Biochemist: The target is a 4'-phosphopantetheinyl transferase domain-containing protein from Eubacteriales, possibly just one domain of it: MKLYCADVRGADEKKAAAPGRSPRAGSAFAASLLAYAAREFWGAETLPRIGTRKTGAPFFVDFPDWHFSLSHSRSHVLAAVSDYPVGADIETRRERPPAFIGKLTTRREREDFDFFELWVLRESLYKLTGEGDLRKMRFSRLNGAIMAPVEGVRCRLYGDIPGCAAAVSCFRGEFPEAVIMVKTCEICS

The starting design is an 89-residue minibinder: MIVRPIVRFRRRGRLVLLPIEYDLFTREAEVELRVYDDDEFEPDPDSGIVLEDVRVLRNENGTLTFLLDFEDGDEHFVVEFDVDLNKLQ

Predicted starting complex, target first:
């Protein structure tokens, strides 16, 4: 699999290279990044047509074995592309009140992860499986390895995106060693 | 499927209204915070109340829990709001 990311702060949304549905602002750049990633990973000259699964997950209608996951945050867009099912999520880190964190996490989880790491892990797992209660998803570390609450799932955190937490979940495939940073001008027209 | 609950509550002489558009499959929420002076029902743009975060949890019993993190001056407060998906249209 490959991970692509772009910093979209201050970018002009009208210049997004791939026309999408009339999405929220961050979604326009997410679709443009996916078009870039699909070209680089599968050689697709244009963004394939996107449908919606019964679970709500987006998929390529004409290429159902081309798996992807999209996420956007306050500052960045993230696209995972793979020959196997994949879930991915990104969040921009910021200060959060301890009482808010405490409502969404347990003390045991906070020993191994910060709030943003836990949240992107949960969201990435949900995007992979299409199910589960995010508040009940319990992640832990065992000898440095991330232990997911679903058998056979493998997860990885990426700390190389400035100011962000990002995670990927999958059953199969190799994790990339790093996120590929893409300049906004390469996903703009 | 998009659901459109309206969260409403009173705090310190203000009426807070929060229309939400939530997409069940993308898990994206759009919200519009509206704050009014409770006694006169007049818009209060200087209230200092800000919505800082929205987290949405889908429960196994067919409900959604909206966890809403507000800031009011130097204070944070959290509102939990449950929506029964079987009662929405």
């Amino acid at each position: 699999m490959k991970l692509y990311c772009a910093d979209v702060r201050g970018a002009d949304e009208k210049k997004a290279a791939a026309p999408g549905r009339s999405p929220r602002a961050g979604s326009a750049f997410a679709a443009s990044l996916l078009a870039y990633a699909a070209r680089e990973f599968w050689g697709a000259e244009t963004l394939p047509r996107i449908g919606t699964r019964k679970t709500g997950a987006p998929f390529f209608v004409d290429f159902p074995d081309w798996h992807f996951s999209l996420s956007h945050s306050r500052s960045h867009v993230l696209a995972a592309v793979s020959d196997y099912p994949v879930g991915a999520d990104i969040e921009t880190r910021r200060e959060r009140p301890p009482a808010f964190i405490g409502k969404l996490t347990t003390r045991r989880e906070r020993e191994d992860f910060d709030f943003f790491e836990l949240w992107v892990l949960r969201e990435s797992l949900y995007k992979l499986t299409g199910e589960g209660d995010l508040r009940k998803m319990r992640f832990s570390r065992l000898n440095g390895a991330i232990m997911a609450p679903v058998e056979g799932v493998r997860c990885r955190l990426y700390g190389d995106i400035p100011g962000c937490a990002a995670a990927v979940s999958c059953f199969r495939g190799e994790f990339p060693e790093a996120v590929i940073m893409v300049k906004t001008c390469e996903i703009c027209s | 499927m998009i659901v459109r609950p309206i969260v409403r509550f009173r705090r310190r002489g203000r009426l807070v209204l929060l229309p939400i558009e939530y997409d069940l499959f993308t898990r994206e929420a759009e919200v519009e915070l509206r704050v009014y002076d409770d006694d006169e029902f007049e818009p209060d743009p200087d209230s200092g109340i800000v919505l800082e975060d929205v987290r949405v949890l889908r429960n196994e019993n067919g409900t959604l829990t909206f966890l809403l993190d507000f800031e009011d001056g130097d204070e944070h407060f959290v509102v939990e709001f449950d929506v029964d998906l079987n009662k929405l249209q």

How does it sit?

Structural biologist: All structures here are computed, as is every verdict on binding; nothing is measured. The binder's fifth strand runs along the target, with Glu52, Asp53 and Arg55 meeting charged residues and Leu57 against target Trp119. From the sixth strand, Leu67 rests on a target helix. Elsewhere, binder Phe25 touches target Gly56, and binder Arg27 pairs with target Glu123. Each candidate is compared with the parent, the best design so far.

Biochemist: What does Asp53Asn do?

Structural biologist: Predicted binding is sharply reduced. Asp53 forms salt bridges with target Arg94 and Arg96 and lies against Phe100, whereas the candidate cannot be placed reliably. Asparagine is similar in shape but neutral, so the negative charge probably matters.

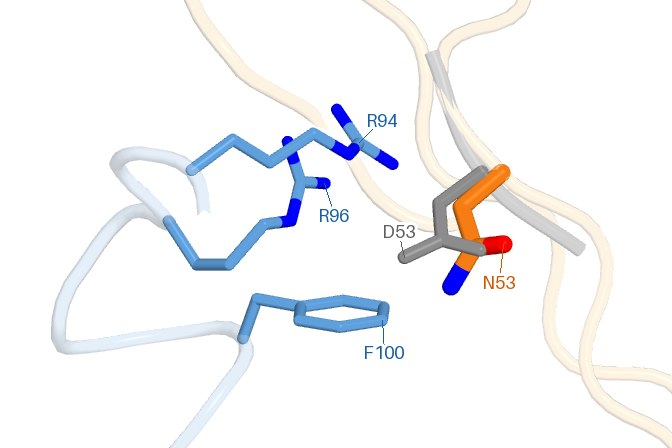
Asp53Asn laid onto the parent's pose, with the old side chain gray, the new one orange, and target Arg94, Arg96 and Phe100 blue. Dashes in these pictures mark polar contacts in a single prediction; some don't hold up in repeat predictions, and the text doesn't count them.

Biochemist: And Arg55Leu with Glu80Asn?

Structural biologist: The pair is predicted to be highly damaging, leaving the binding mode uncertain. Arg55 pairs with target Glu91 and lies along Phe100, Leu104, Phe115 and Trp119, while Glu80, on the seventh strand, only grazes target Arg135. Leucine lacks arginine's reach and charge, but the two effects cannot be separated.

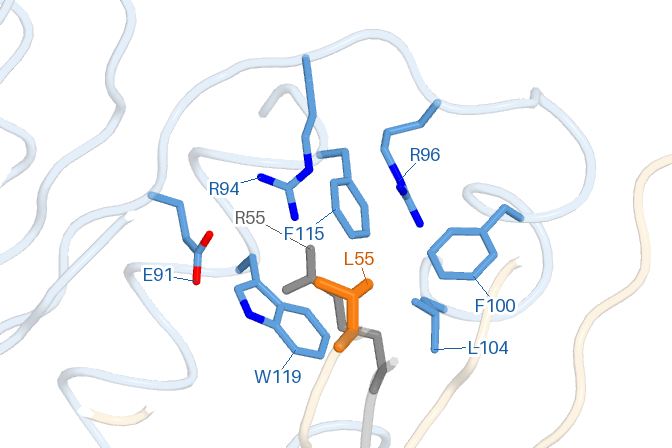
Arg55Leu amid target Glu91, Phe100, Phe115 and Trp119.

Biochemist: What about Phe25Tyr, in a loop?

Structural biologist: It is predicted to be neutral, so the parent stays. The ring keeps target Gly56 and adds Pro58, while binder Glu21 loses its salt bridge to target Arg24. The hydroxyl seems to fit without net benefit.

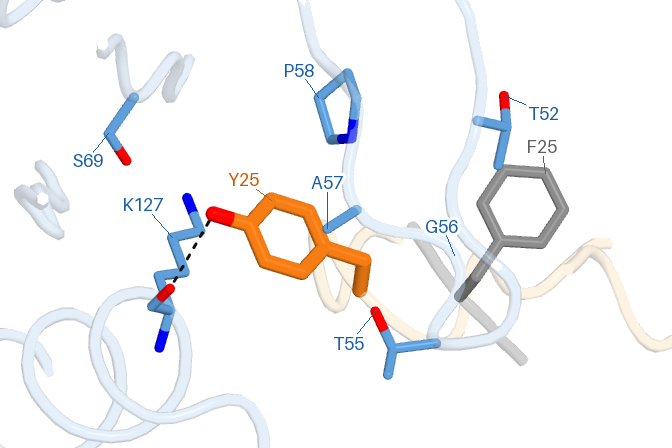
Phe25Tyr near target Gly56 and Pro58.

Biochemist: Phe25Gln together with Asp53His?

Structural biologist: By the model, this candidate is far less likely to bind, and no dependable pose emerges. It gives up both the ring on target Gly56 and the carboxylate between target Arg94 and Arg96. Losing that charge may be enough, as with asparagine, though glutamine could contribute.

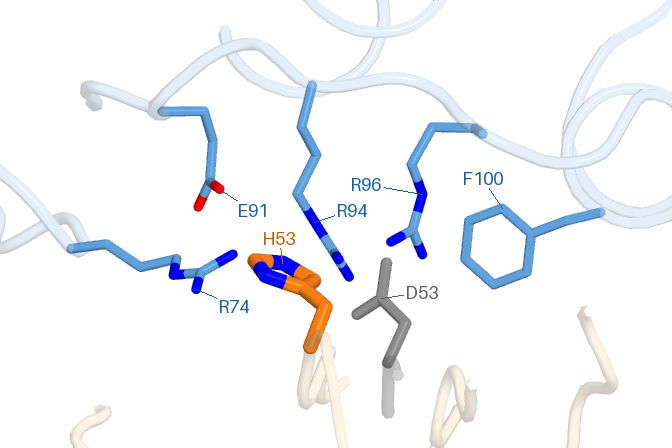
Asp53His beside target Arg94, Arg96 and Phe100.

Biochemist: How does Leu67Lys fare?

Structural biologist: It is expected to reduce affinity greatly. Leucine nestles against target Phe100, Lys103 and Leu104; with lysine, the complex has no trustworthy arrangement. A positive charge probably suits neither the hydrophobic patch nor the neighboring lysine.

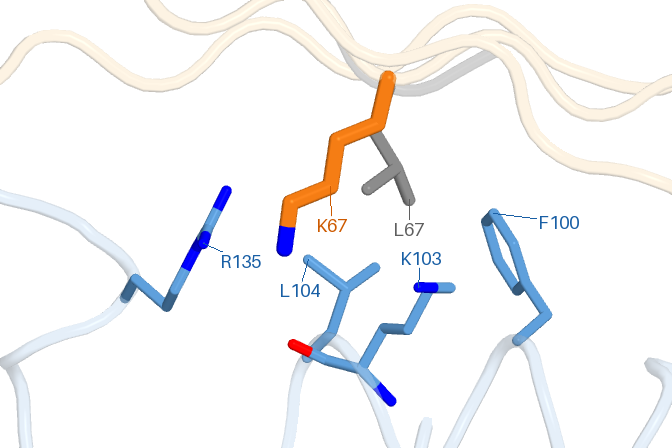
Leu67Lys laid onto the parent's pose, by target Phe100, Lys103 and Leu104.

Biochemist: And Arg58Gly, on the fifth strand?

Structural biologist: Predicted binding is improved, and this becomes the parent. Arginine only skims target Asp133, and glycine lightly brushes Tyr126, Gly132 and Leu134. Next door, however, binder Leu57 gains a backbone-to-backbone hydrogen bond with target Leu134. Removing the side chain may let the strand settle closer, even though binder Glu60 now approaches the like-charged target Asp133.

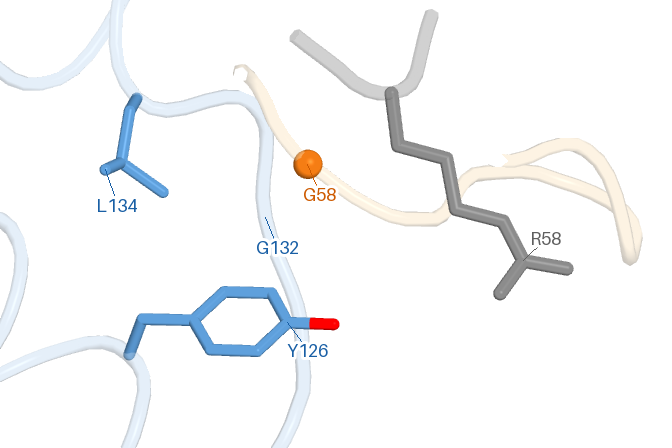
Arg58Gly near target Tyr126, Gly132 and Leu134.

Biochemist: What happens with Glu28Arg, on the third strand?

Structural biologist: The reversal is predicted to be tolerated, with no gain, and is not kept. Both residues lie against target His72 and hydrogen-bond to it, arginine through the histidine's backbone. Binder Asn59 also picks up a hydrogen bond to target Tyr126. A long polar side chain of either charge apparently serves at 28.

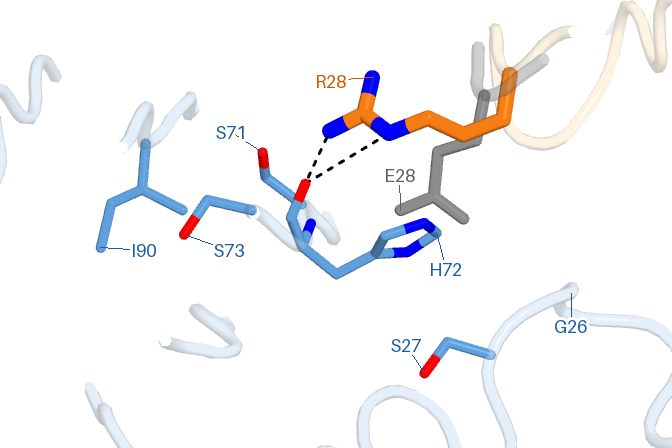
Glu28Arg beside target Ser71, His72 and Ser73.

Biochemist: Arg55Tyr?

Structural biologist: That is predicted to be deleterious. Tyrosine covers target Phe100, Phe115 and Trp119 and removes a positive charge near Arg94, but forfeits the Glu91 salt bridge. Binder Glu52 loses its backbone hydrogen bond to target Arg94, and binder Asp53 leaves target Phe100 while gaining a salt bridge to Arg74. Aromatic packing seems a poor substitute for the charge pair.

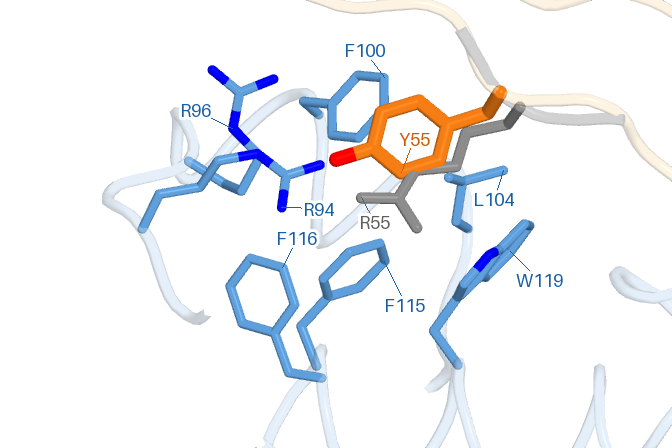
Arg55Tyr against target Phe100, Phe115 and Trp119.

Biochemist: And Leu57Phe, further along that strand?

Structural biologist: Predicted binding is reduced. Phenylalanine still touches target Trp119 and Arg135 and packs against Leu134, but the backbone hydrogen bond to Leu134 disappears. The larger ring may hold the strand away, a cost not offset by binder Glu60 moving off target Asp133.

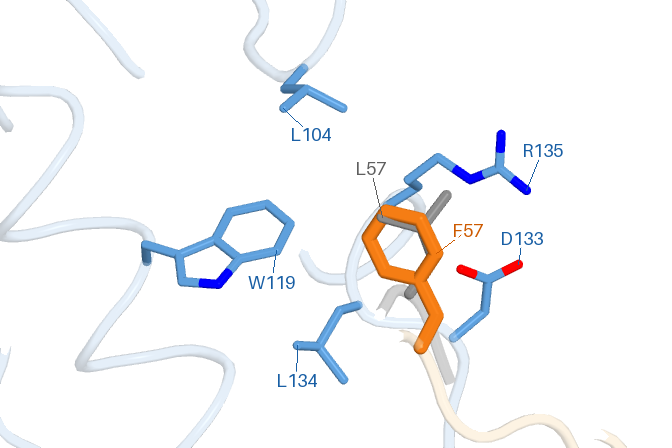
Leu57Phe among target Trp119, Leu134 and Arg135.

Biochemist: What does Leu67Ala do?

Structural biologist: The model makes it much less likely to bind. Leucine reaches target Phe100 and Leu104 in this parent, while alanine makes no consistent contact. A methyl group is probably too short to cover the patch.

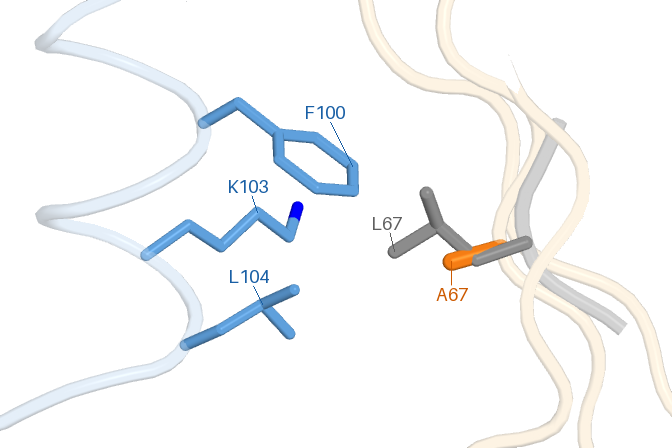
Leu67Ala with target Phe100, Lys103 and Leu104.

Biochemist: Suppose Arg55Tyr is combined with Asn59Tyr, on the same strand?

Structural biologist: Together they are expected to reduce affinity severely. Asn59 hardly reaches the target, whereas Tyr59 lies on Thr55 and Tyr126, hydrogen-bonds to the Lys54 backbone and makes a backbone hydrogen bond with Tyr126. But binder Tyr55 again lacks the salt bridge to target Glu91, and binder Asp53 leaves target Phe100. The contacts do not explain why this fares worse than Arg55Tyr alone.

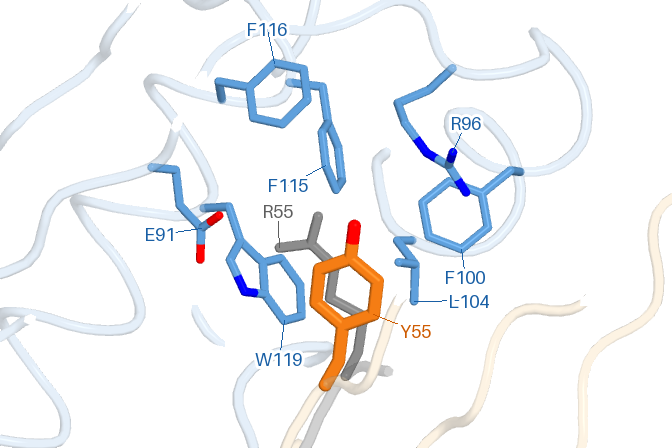
Arg55Tyr near target Glu91, Phe100, Phe115 and Trp119.

Biochemist: And Arg55Tyr with Phe25Ala?

Structural biologist: That combination is predicted to be damaging. In this parent, Phe25 contacts target Ile50, Pro58 and Leu70; alanine retains only Pro58. The salt bridge to target Glu91 goes, as do hydrogen bonds to target His72 and Arg94, despite new bonds to Arg74 and Tyr126. Since Arg55Tyr alone also ranks lower, alanine's share is unclear.

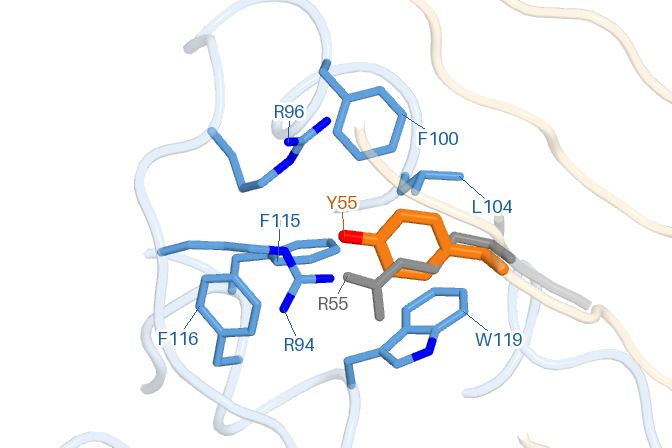
Arg55Tyr with target Arg94, Phe100, Phe115 and Trp119.

Biochemist: What about Leu24Phe, in the loop?

Structural biologist: It is expected to enhance affinity, and it joins Gly58 in the new parent. Either side chain rests on target Gly56, but neighboring binder Phe25 now also reaches target Ser27 and Ala31. A flat ring may sit well over glycine and help seat the loop.

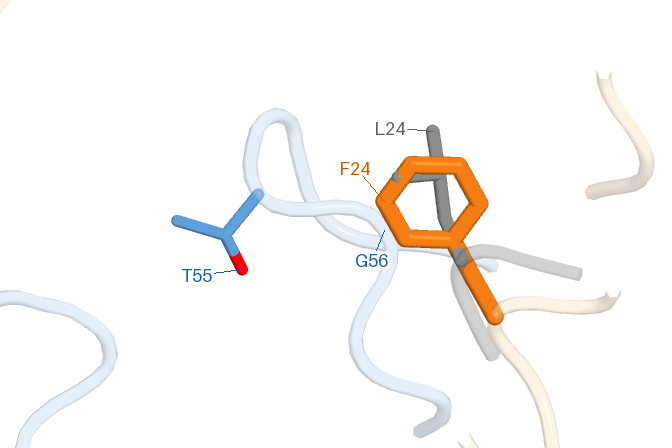
Leu24Phe by target Thr55 and Gly56.

Biochemist: Leu67Ile?

Structural biologist: Binding is predicted to be reduced. Both isomers touch target Leu104, although binder Phe25 loses target Ser27 and Ala31. The local contacts offer no explanation; branching nearer the backbone might shift how the binder sits.

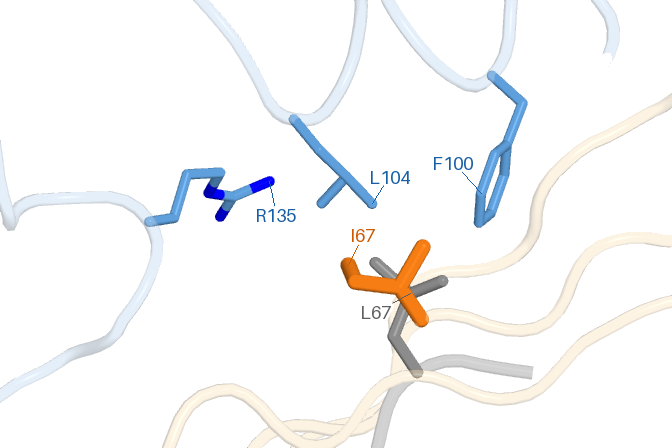
Leu67Ile near target Phe100, Leu104 and Arg135.

Biochemist: And Glu52Leu with Asn59Tyr?

Structural biologist: The pair is predicted to be beneficial and is carried forward. Leu52 preserves the backbone hydrogen bond to target Arg94, which needs no acidic side chain. Where Asn59 made only glancing contact, Tyr59 rests on target Thr55 and Gly56 and forms a backbone hydrogen bond with Tyr126. Binder Glu30 loses its salt bridge to target Arg24. The added packing may help, but neither substitution appears alone, so neither can take the credit.

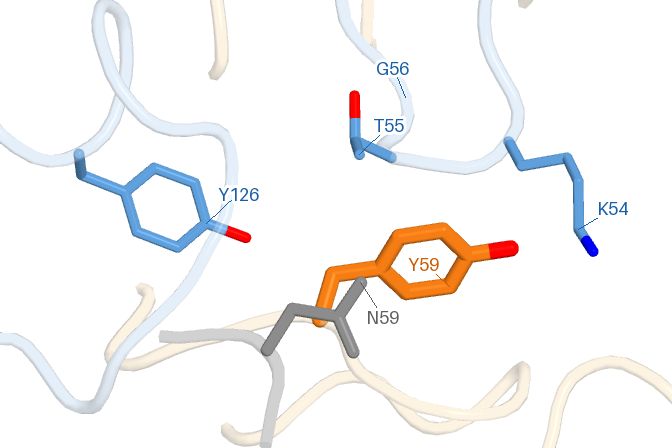
Asn59Tyr with target Thr55, Gly56 and Tyr126.

Biochemist: Which design is best overall?

Structural biologist: That last candidate, carrying Leu24Phe, Glu52Leu, Arg58Gly and Asn59Tyr. Its predicted binding is greatly improved over the start, and its interface is modelled with confidence. Its sequence is: MIVRPIVRFRRRGRLVLLPIEYDFFTREAEVELRVYDDDEFEPDPDSGIVLLDVRVLGYENGTLTFLLDFEDGDEHFVVEFDVDLNKLQ

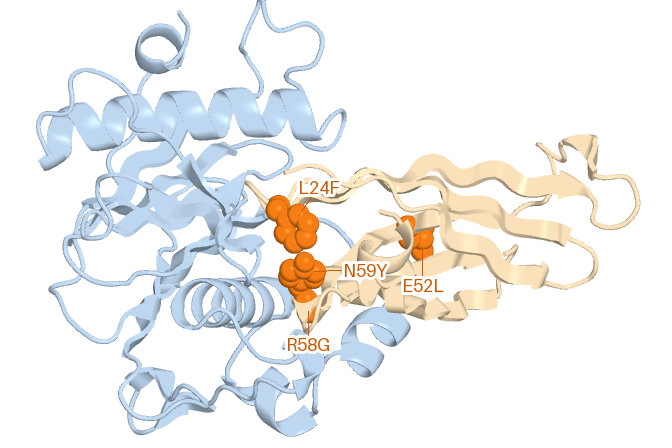
The final complex, with the target pale blue, the binder pale orange and side chains that differ from the start as orange spheres.

Biochemist: So what does this target want from a binder?

Structural biologist: The predictions favor a close-fitting fifth strand with specific charges: aspartate at 53 for target Arg94 and Arg96, and arginine at 55, reaching past Phe115 and Trp119 to Glu91. They favor leucine at 57 and glycine at 58, with a backbone hydrogen bond to target Leu134. Leucine at 52 with tyrosine at 59 does well when Arg55 is present.

In the loop, they favor phenylalanine at 24 over target Gly56. Phe25 lies on a largely hydrophobic patch, tyrosine was tolerated there earlier, and position 28 accepts either glutamate or arginine. Leucine remains the preferred residue at 67, although it is not among the final model's main contacts.

The changes to avoid, by these predictions, are removing the charge at 53 or 55, putting a bulky ring at 57, and replacing Leu67 with a charged, small or beta-branched residue.